# Nanobody variants against a DUF1579 protein

The target was a DUF1579 domain-containing protein from Myxococcota, possibly a single domain of it.

Target sequence: MARLIDIASAPTTPFEPTNHHTRLVALAGLWEGQTTTWLDPNAPAEESRIEMRVESVLGGRFLRIQYASVIIGKPHAGEMLVAYEKDEQRYSLAWIDSFHTGSALMLSTGTRAPSVDGAISVLGSYAAGDQRWGWRTVIHPHPERLVIEAVNIAPDGTEYPALKTQLARV

Starting nanobody, numbered sequentially along the chain like the target: EVQLVESGGGLVQPGGSLRLSCVGSGRFFGAISMGWYRQAPGQEPEFLARIIRPGFKDYADSVKGRFTISRDLAKSTVYLQMDYLKPEDTAVYYCNAGFFGEEEDAWGQGTQVTVSS

In silico complex, binder last:
């Protein structure tokens, strides 16, 4: 009796990957490391252990990233779905996180990226009172060392560090 | 669901000081913004101060230099230190919190501040 759903291995129609999809697939696996979180520029950054499961899903169309950690002594978990959109030639990232996004989903998109060189950079935003702030996520893919960073961007363009996650394969 | 409870209001003479506290329950520690407003009878609420998640502080011109906002995320508490109080600062003071993806902020019940000789 087949299992109902496992989107990492479920059969789909064939997908013809770009080099961007192939670079994402190369990140699949189990990762562990540390997250530095900046909640206040006048206070020390928080350090927490993080565990991350990265899967290629739907025949290599997307990368699914699931993680668990702690923030301010409280359990915290989230998920990112990373895409390279062939027609738009850009990356996008959908993010859910029990602390950072609560009950909402944040969509972040990159600029046109026909080459696989460099980091993956995507921009989202959030409302804070009557202001709109940017949120940039940067993924530095490497087969043995994965770094994911995020920054807050004030309306005037000033950047405040938010997150830095440094991971090694389990 | 977030519940916010203000305290520290009262009667004070002109030139005096008060420190307001706001304790939040539930997911308050994850708020994107935490702040203070005040409302005098017959007036619209007036923004005073807020802290946005990365620690950025924003003040209304009317209180800049006299009021100081701070917070302790581990205690789920935001504070408003009010110095050099004037009779025109008399109002009900409200704590406020905003969250990612939510249109309506959470509000406390308010605490009365009266500045009078």
């Amino acid at each position: 009796m087949a299992r109902l759903i496992d989107i990492a291995s479920a059969p789909t129609t064939p997908f013809e990957p770009t080099n961007h999809h192939t670079r994402l697939v190369a990140l699949a696996g189990l990762w562990e490391g540390q997250t530095t979180t900046w909640l206040d520029p006048n206070a020390p950054a928080e350090e927490s252990r993080i565990e991350m499961r990265v899967e290629s899903v739907l025949g290599g169309r997307f990368l699914r990233i699931q993680y668990a950690s702690v923030i301010i002594g409280k359990p915290h978990a989230g998920e990112m779905l990373v895409a390279y959109e062939k027609d738009e030639q850009r990356y996008s990232l959908a993010w859910i996180d029990s602390f950072h996004t609560g009950s909402a989903l944040m969509l972040s998109t990159g600029t046109r990226a026909p080459s696989v060189d460099g980091a993956i950079s995507v921009l989202g935003s959030y409302a804070a009172g009557d202001q709109r702030w940017g949120w940039r996520t940067v993924i530095h893919p490497h087969p043995e060392r994965l770094v994911i960073e995020a920054v807050n961007i004030a309306p005037d363009g000033t950047e405040y560090p938010a997150l830095k996650t440094q991971l090694a394969r389990v | 669901e977030v519940q916010l409870v203000e305290s520290g209001g009262g009667l004070v003479q002109p030139g005096g000081s008060l420190r307001l506290s706001c304790v939040g329950s539930g997911r308050f520690f994850g708020a994107i913004s935490m702040g203070w407003y005040r409302q005098a009878p017959g007036q619209e609420p007036e923004f005073l101060a807020r802290i946005i998640r990365p620690g950025f502080k924003d003040y209304a011109d009317s209180v800049k230099g006299r009021f100081t906002i701070s917070r302790d995320l581990a205690k789920s508490t935001v504070y408003l230190q009010m110095d050099y109080l004037k009779p025109e600062d008399t109002a009900v003071y409200y704590c406020n919190a905003g969250f990612f993806g939510e249109e309506e902020d959470a509000w406390g019940q308010g605490t009365q501040v009266t500045v009078s000789s």

All structures and binding effects described here were computed, and none was measured.

## CDR1 and the target's F99 loop

G30S was predicted to strengthen binding. In the binder's CDR1, G30 had only grazed the target's F99, whereas serine packed against it. A small side chain probably filled space beside the ring that glycine had left empty. This variant became the baseline.

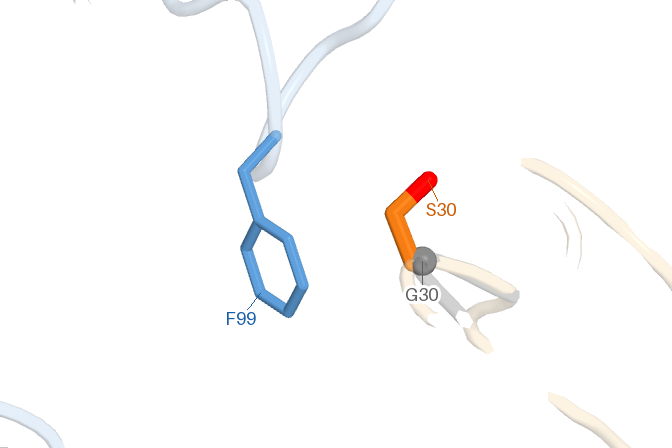
G30S beside the target's F99, with the old side chain in gray, the new one in orange and target residues in blue. Dashes in these pictures mark polar contacts in a single prediction; the text counts only contacts that most of the models share.

F29V/G101H was predicted to weaken binding sharply. The binder's F29 had lain against the target's I72, K74 and F99, but the shorter valine reached only I72. In CDR3, histidine pressed on the target's A104, which glycine had just brushed. Binder R71 gained a salt bridge to target D40, while binder L73 lost target I72 and binder F100 lost target L105. Either the smaller CDR1 side chain or crowding in CDR3 could have been responsible, and neither change was kept.

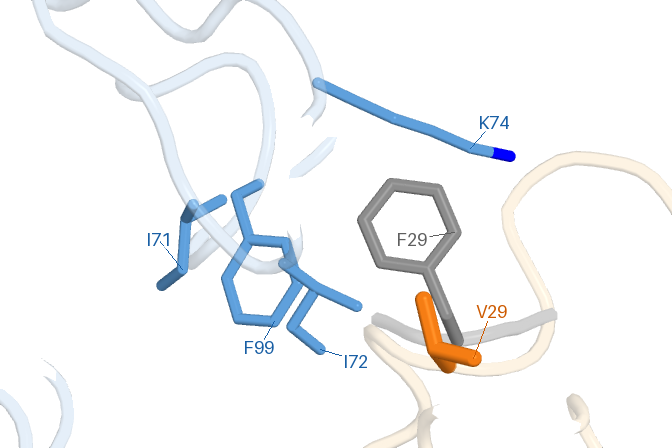
F29V with the target's I71, I72, K74 and F99.

## CDR2, CDR3 and the surfaces around the target's W133 and Y126

For P54T/F100H, the prediction was much weaker binding. In CDR2, P54 had rested on the target's W133, N152 and Y160. In CDR3, F100 had covered the target's T101, A104, L105, M106 and Y126. The variant gave no reliable bound structure, so its new contacts could not be read. Putting more polar side chains on both of these largely hydrophobic patches was a plausible cause.

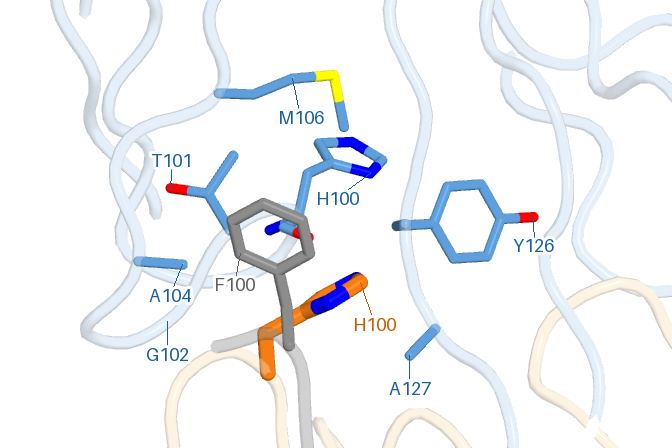
F100H with target residues including T101, A104, M106 and Y126.

R53Y/G101L was also predicted to weaken binding greatly. In the baseline, the binder's R53 hydrogen-bonded to the backbone of the target's H100, and the binder's G101 sat at the edge of the target's A104. Again the complex could not be modelled with confidence. Both substitutions for G101 had now appeared in much poorer variants, hinting that CDR3 needed glycine's small size or flexibility, although neither was tested alone.

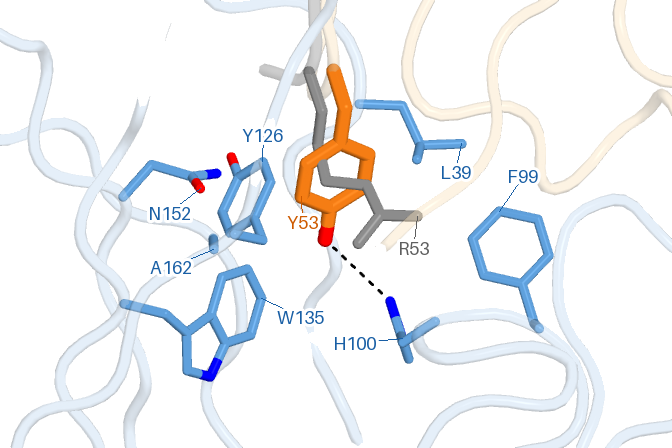
R53Y among target residues including L39, F99, H100, Y126 and W135.

S30R/F100Y was predicted to weaken binding. Arginine kept serine's packing on the target's F99 and added a hydrogen bond to its backbone. Tyrosine retained most of phenylalanine's contacts but lost the target's L105. Elsewhere, binder R71 paired with target D40, the backbone of binder G101 bonded to target S103, and binder L73 left target I72. The added polar contacts may not have made up for the lost hydrophobic packing.

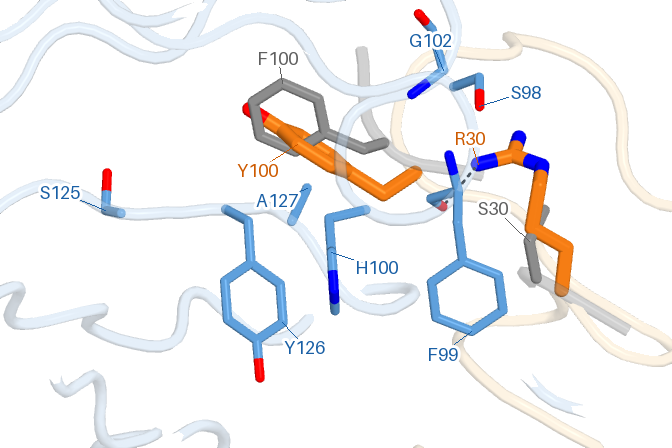
F100Y and S30R with target residues including F99, H100, G102 and Y126.

A large drop in binding strength was predicted for R53Y/P54V. Tyrosine replaced arginine's bond to the target's H100 backbone with its own hydrogen bond to H100, and packed on the target's F99 and W135. Valine met the same target residues as proline had, W133, N152 and Y160. These contacts did not explain the loss. One possibility was that proline's ring held CDR2 in a shape that valine could not maintain.

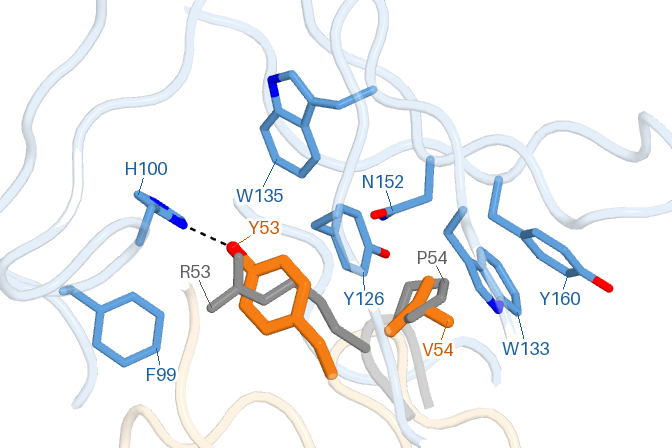
P54V and R53Y with target residues including F99, H100, W133, W135 and Y160.

P54I/G55R was predicted to leave binding far weaker. Isoleucine abandoned proline's site on the target's W133, N152 and Y160 and lay against L39. Where glycine had skimmed the target's L39 and P41, arginine packed on both and on W38, and bonded to the backbone of P161. Binder R53 gained target Y126 and W135, and binder S33 replaced I32 on target A128. Binder R71 lost its bond to the target's L39 backbone. Replacing adjacent proline and glycine residues probably reshaped the turn, and the baseline stayed at G30S.

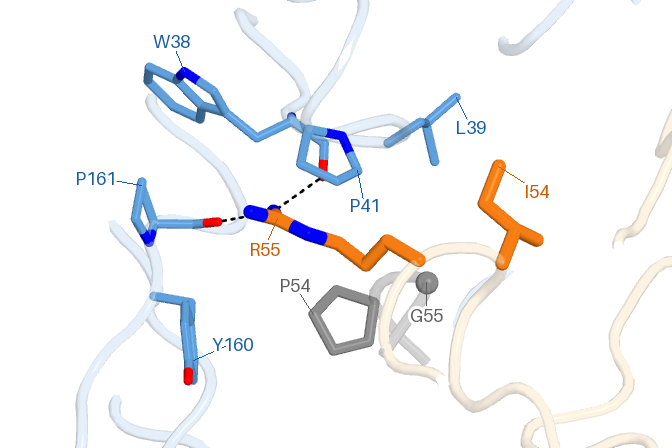
P54I and G55R with the target's W38, L39, P41, Y160 and P161, the old binder overlaid on the new pose.

## CDR1, CDR3 and the target's A128 region

F29P/S30E left predicted binding essentially unchanged. Proline lost phenylalanine's contact with the target's K74 and made only glancing contact with I72 and F99. Glutamate packed on F99 as serine had. Either the ring at binder position 29 was dispensable or glutamate compensated for it, perhaps through attraction to the nearby target K74, though no salt bridge appeared. The pair was not carried forward.

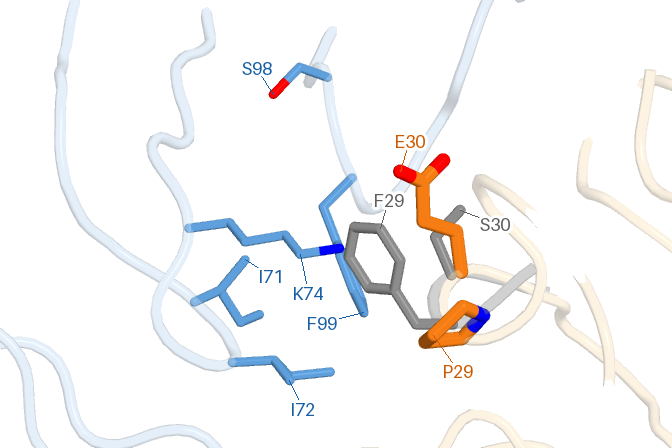
F29P and S30E with target residues including I72, K74 and F99.

S33G/E104K was predicted to weaken binding severely. The binder's S33 in CDR1 had been in marginal contact with the target's G129, and glycine made no lasting contact. Neither glutamate nor lysine at binder position 104, in CDR3, engaged the target steadily. Yet the nanobody shifted on the target, and its R53 came to pack on target H100. Direct contacts offered little explanation, so a looser CDR1 or the charge reversal may have acted indirectly.

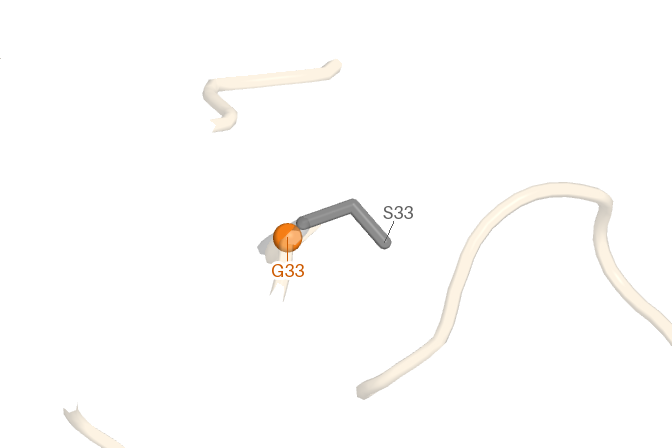
S33G with the old binder overlaid on the new pose and no target residue near enough to be drawn.

On its own, I32F was predicted to weaken binding greatly. The binder's I32 had fitted against the target's Y126 and A128. Phenylalanine kept Y126 and reached the target's H100 and W135, but gave up A128, which the binder's S33 took over. The site appeared to suit a compact, branched side chain, and the larger ring probably disturbed the seating of CDR1.

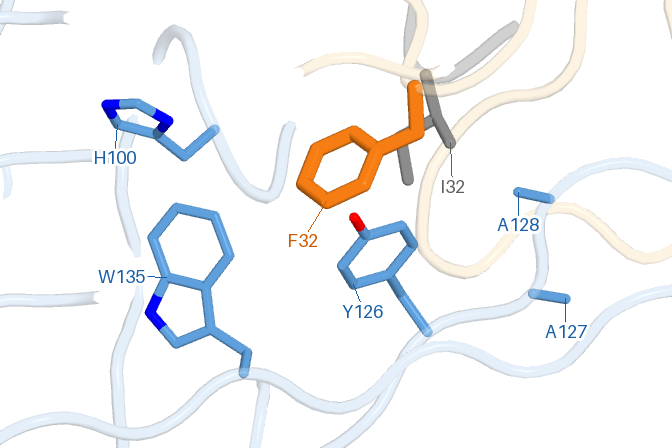
I32F with the target's H100, Y126, A127, A128 and W135.

With F29Y/G98Q, binding was predicted to strengthen. Tyrosine stayed on the target's K74 and F99, though it lacked phenylalanine's contact with I72 in this model. In CDR3, G98 had made no stable contact, whereas glutamine hydrogen-bonded to the backbone of the target's G129. Binder R50 exchanged its salt bridge with target D130 for packing on G129. An amide suits an exposed loop backbone, so the new bond was a plausible source of the gain, but the tyrosine's share was unknown. Both changes joined G30S in the baseline.

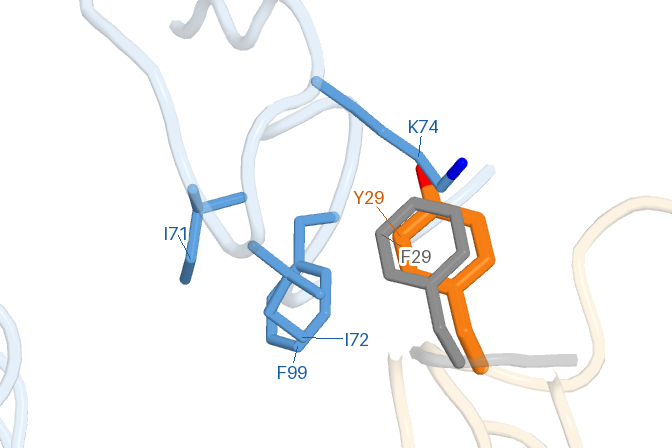
F29Y with the target's I71, I72, K74 and F99.

## CDR1 and CDR2 between the target's F99 and W133

I52V made no appreciable difference to predicted binding. Valine packed on the target's A128 and W133 just as isoleucine had, suggesting that the extra carbon contributed little at this CDR2 position. The baseline kept isoleucine.

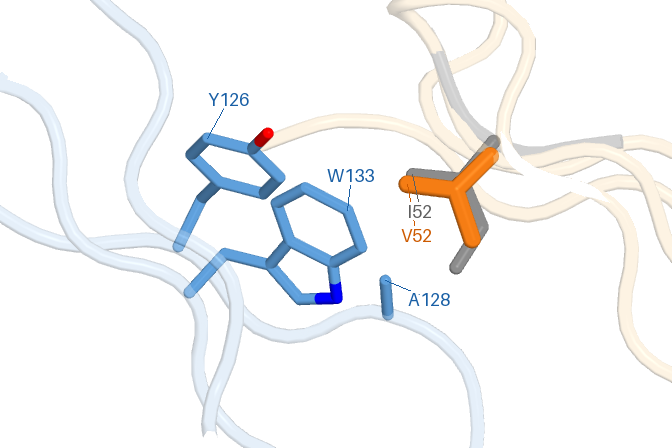
I52V with the target's Y126, A128 and W133.

Binding was predicted to be much weaker with I32K/R53K. At binder position 32, lysine replaced packing on the target's Y126 and A128 with a hydrogen bond to the A127 backbone. R53 lay on the target's F99 in this baseline, and lysine kept that contact, bonded to the F99 backbone and made a backbone hydrogen bond to target Y126. Binder Q98 lost its bond to target G129, and binder F100 lost target A104 and L105 while gaining a backbone bond to S103. A charge in isoleucine's nonpolar site was a likely cost, though R53K may have contributed.

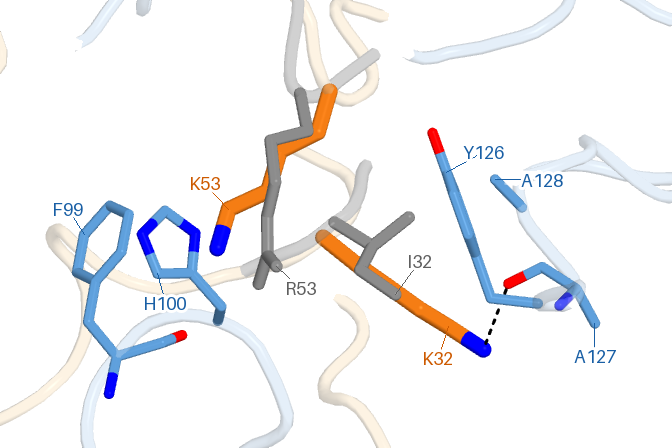
R53K and I32K with the target's F99, H100, Y126, A127 and A128.

R53Y, this time alone, was predicted to weaken binding. Arginine had packed on the target's F99, and tyrosine spread across L39, F99, H100, W135 and N152, so lost packing could not explain the result. A flexible, charged side chain may have suited this spot better than a rigid ring. The drop was milder than for R53Y/G101L or R53Y/P54V, suggesting that those partners carried their own costs, although the baseline had since changed.

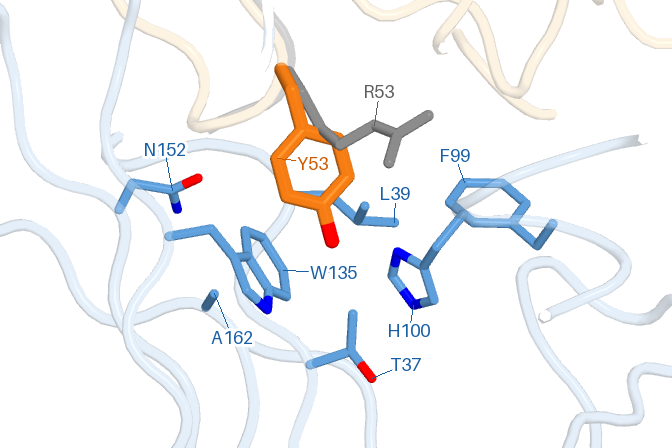
R53Y with target residues including L39, F99, H100, W135 and N152.

S33L/F56V was predicted to strengthen binding. Where serine had scarcely reached the target's G129, leucine packed on A128. In CDR2, valine kept phenylalanine's contact with the target's W133 and added Y160. Binder R50 left target G129 and recovered its salt bridge to D130. Aliphatic side chains seemed to fit these nonpolar surfaces well, though the gain could not be assigned to either change. Both were kept.

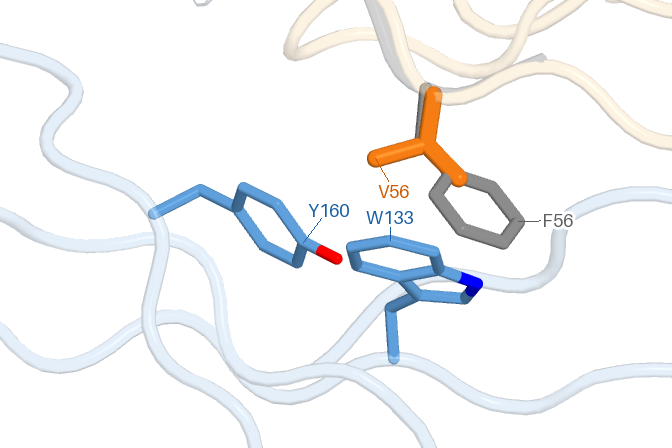
F56V with the target's W133 and Y160.

## The interface as a whole

The best design combined F29Y/G30S/S33L/F56V/G98Q. It was predicted to bind far more strongly than the starting nanobody, with a confidently modelled interface.

Final sequence: EVQLVESGGGLVQPGGSLRLSCVGSGRFYSAILMGWYRQAPGQEPEFLARIIRPGVKDYADSVKGRFTISRDLAKSTVYLQMDYLKPEDTAVYYCNAQFFGEEEDAWGQGTQVTVSS

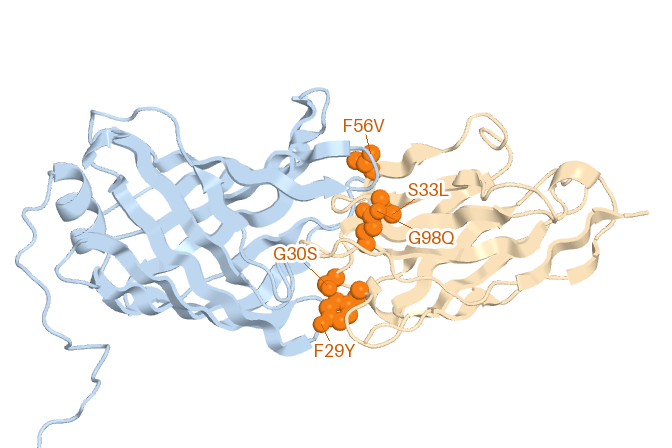
The whole final complex, with the target in pale blue, the binder in pale orange and side chains that differ from the start as orange spheres.

The predictions favored closely fitted nonpolar side chains at the core of the interface. Binder I32 and L33 covered target A128, with I32 also on Y126, and either isoleucine or valine served at position 52 between target A128 and W133. Binder P54 and V56 rested on target W133 and Y160, and binder F100 spanned target T101, A104, L105, M106 and Y126. Binder Y29 lay on target I72, K74 and F99, although the need for a ring there remained uncertain. At position 30, serine was favored over glycine for packing on target F99.

Around this core, the best model used long polar side chains: binder R50 paired with target D130, while binder R53, R71 and Q98 bonded to the backbones of target H100, L39 and G129, respectively. The framework's L73 added packing on target L39 and I72.

The predictions most clearly disfavored phenylalanine at binder position 32 and tyrosine at 53. On evidence from paired changes only, they also argued against lysine at 32, a more polar ring at 100, replacing P54, G55 or G101, and combining S33G with E104K. Extra hydrogen bonds or wider contact often accompanied weaker predicted binding, particularly when existing hydrophobic packing was displaced.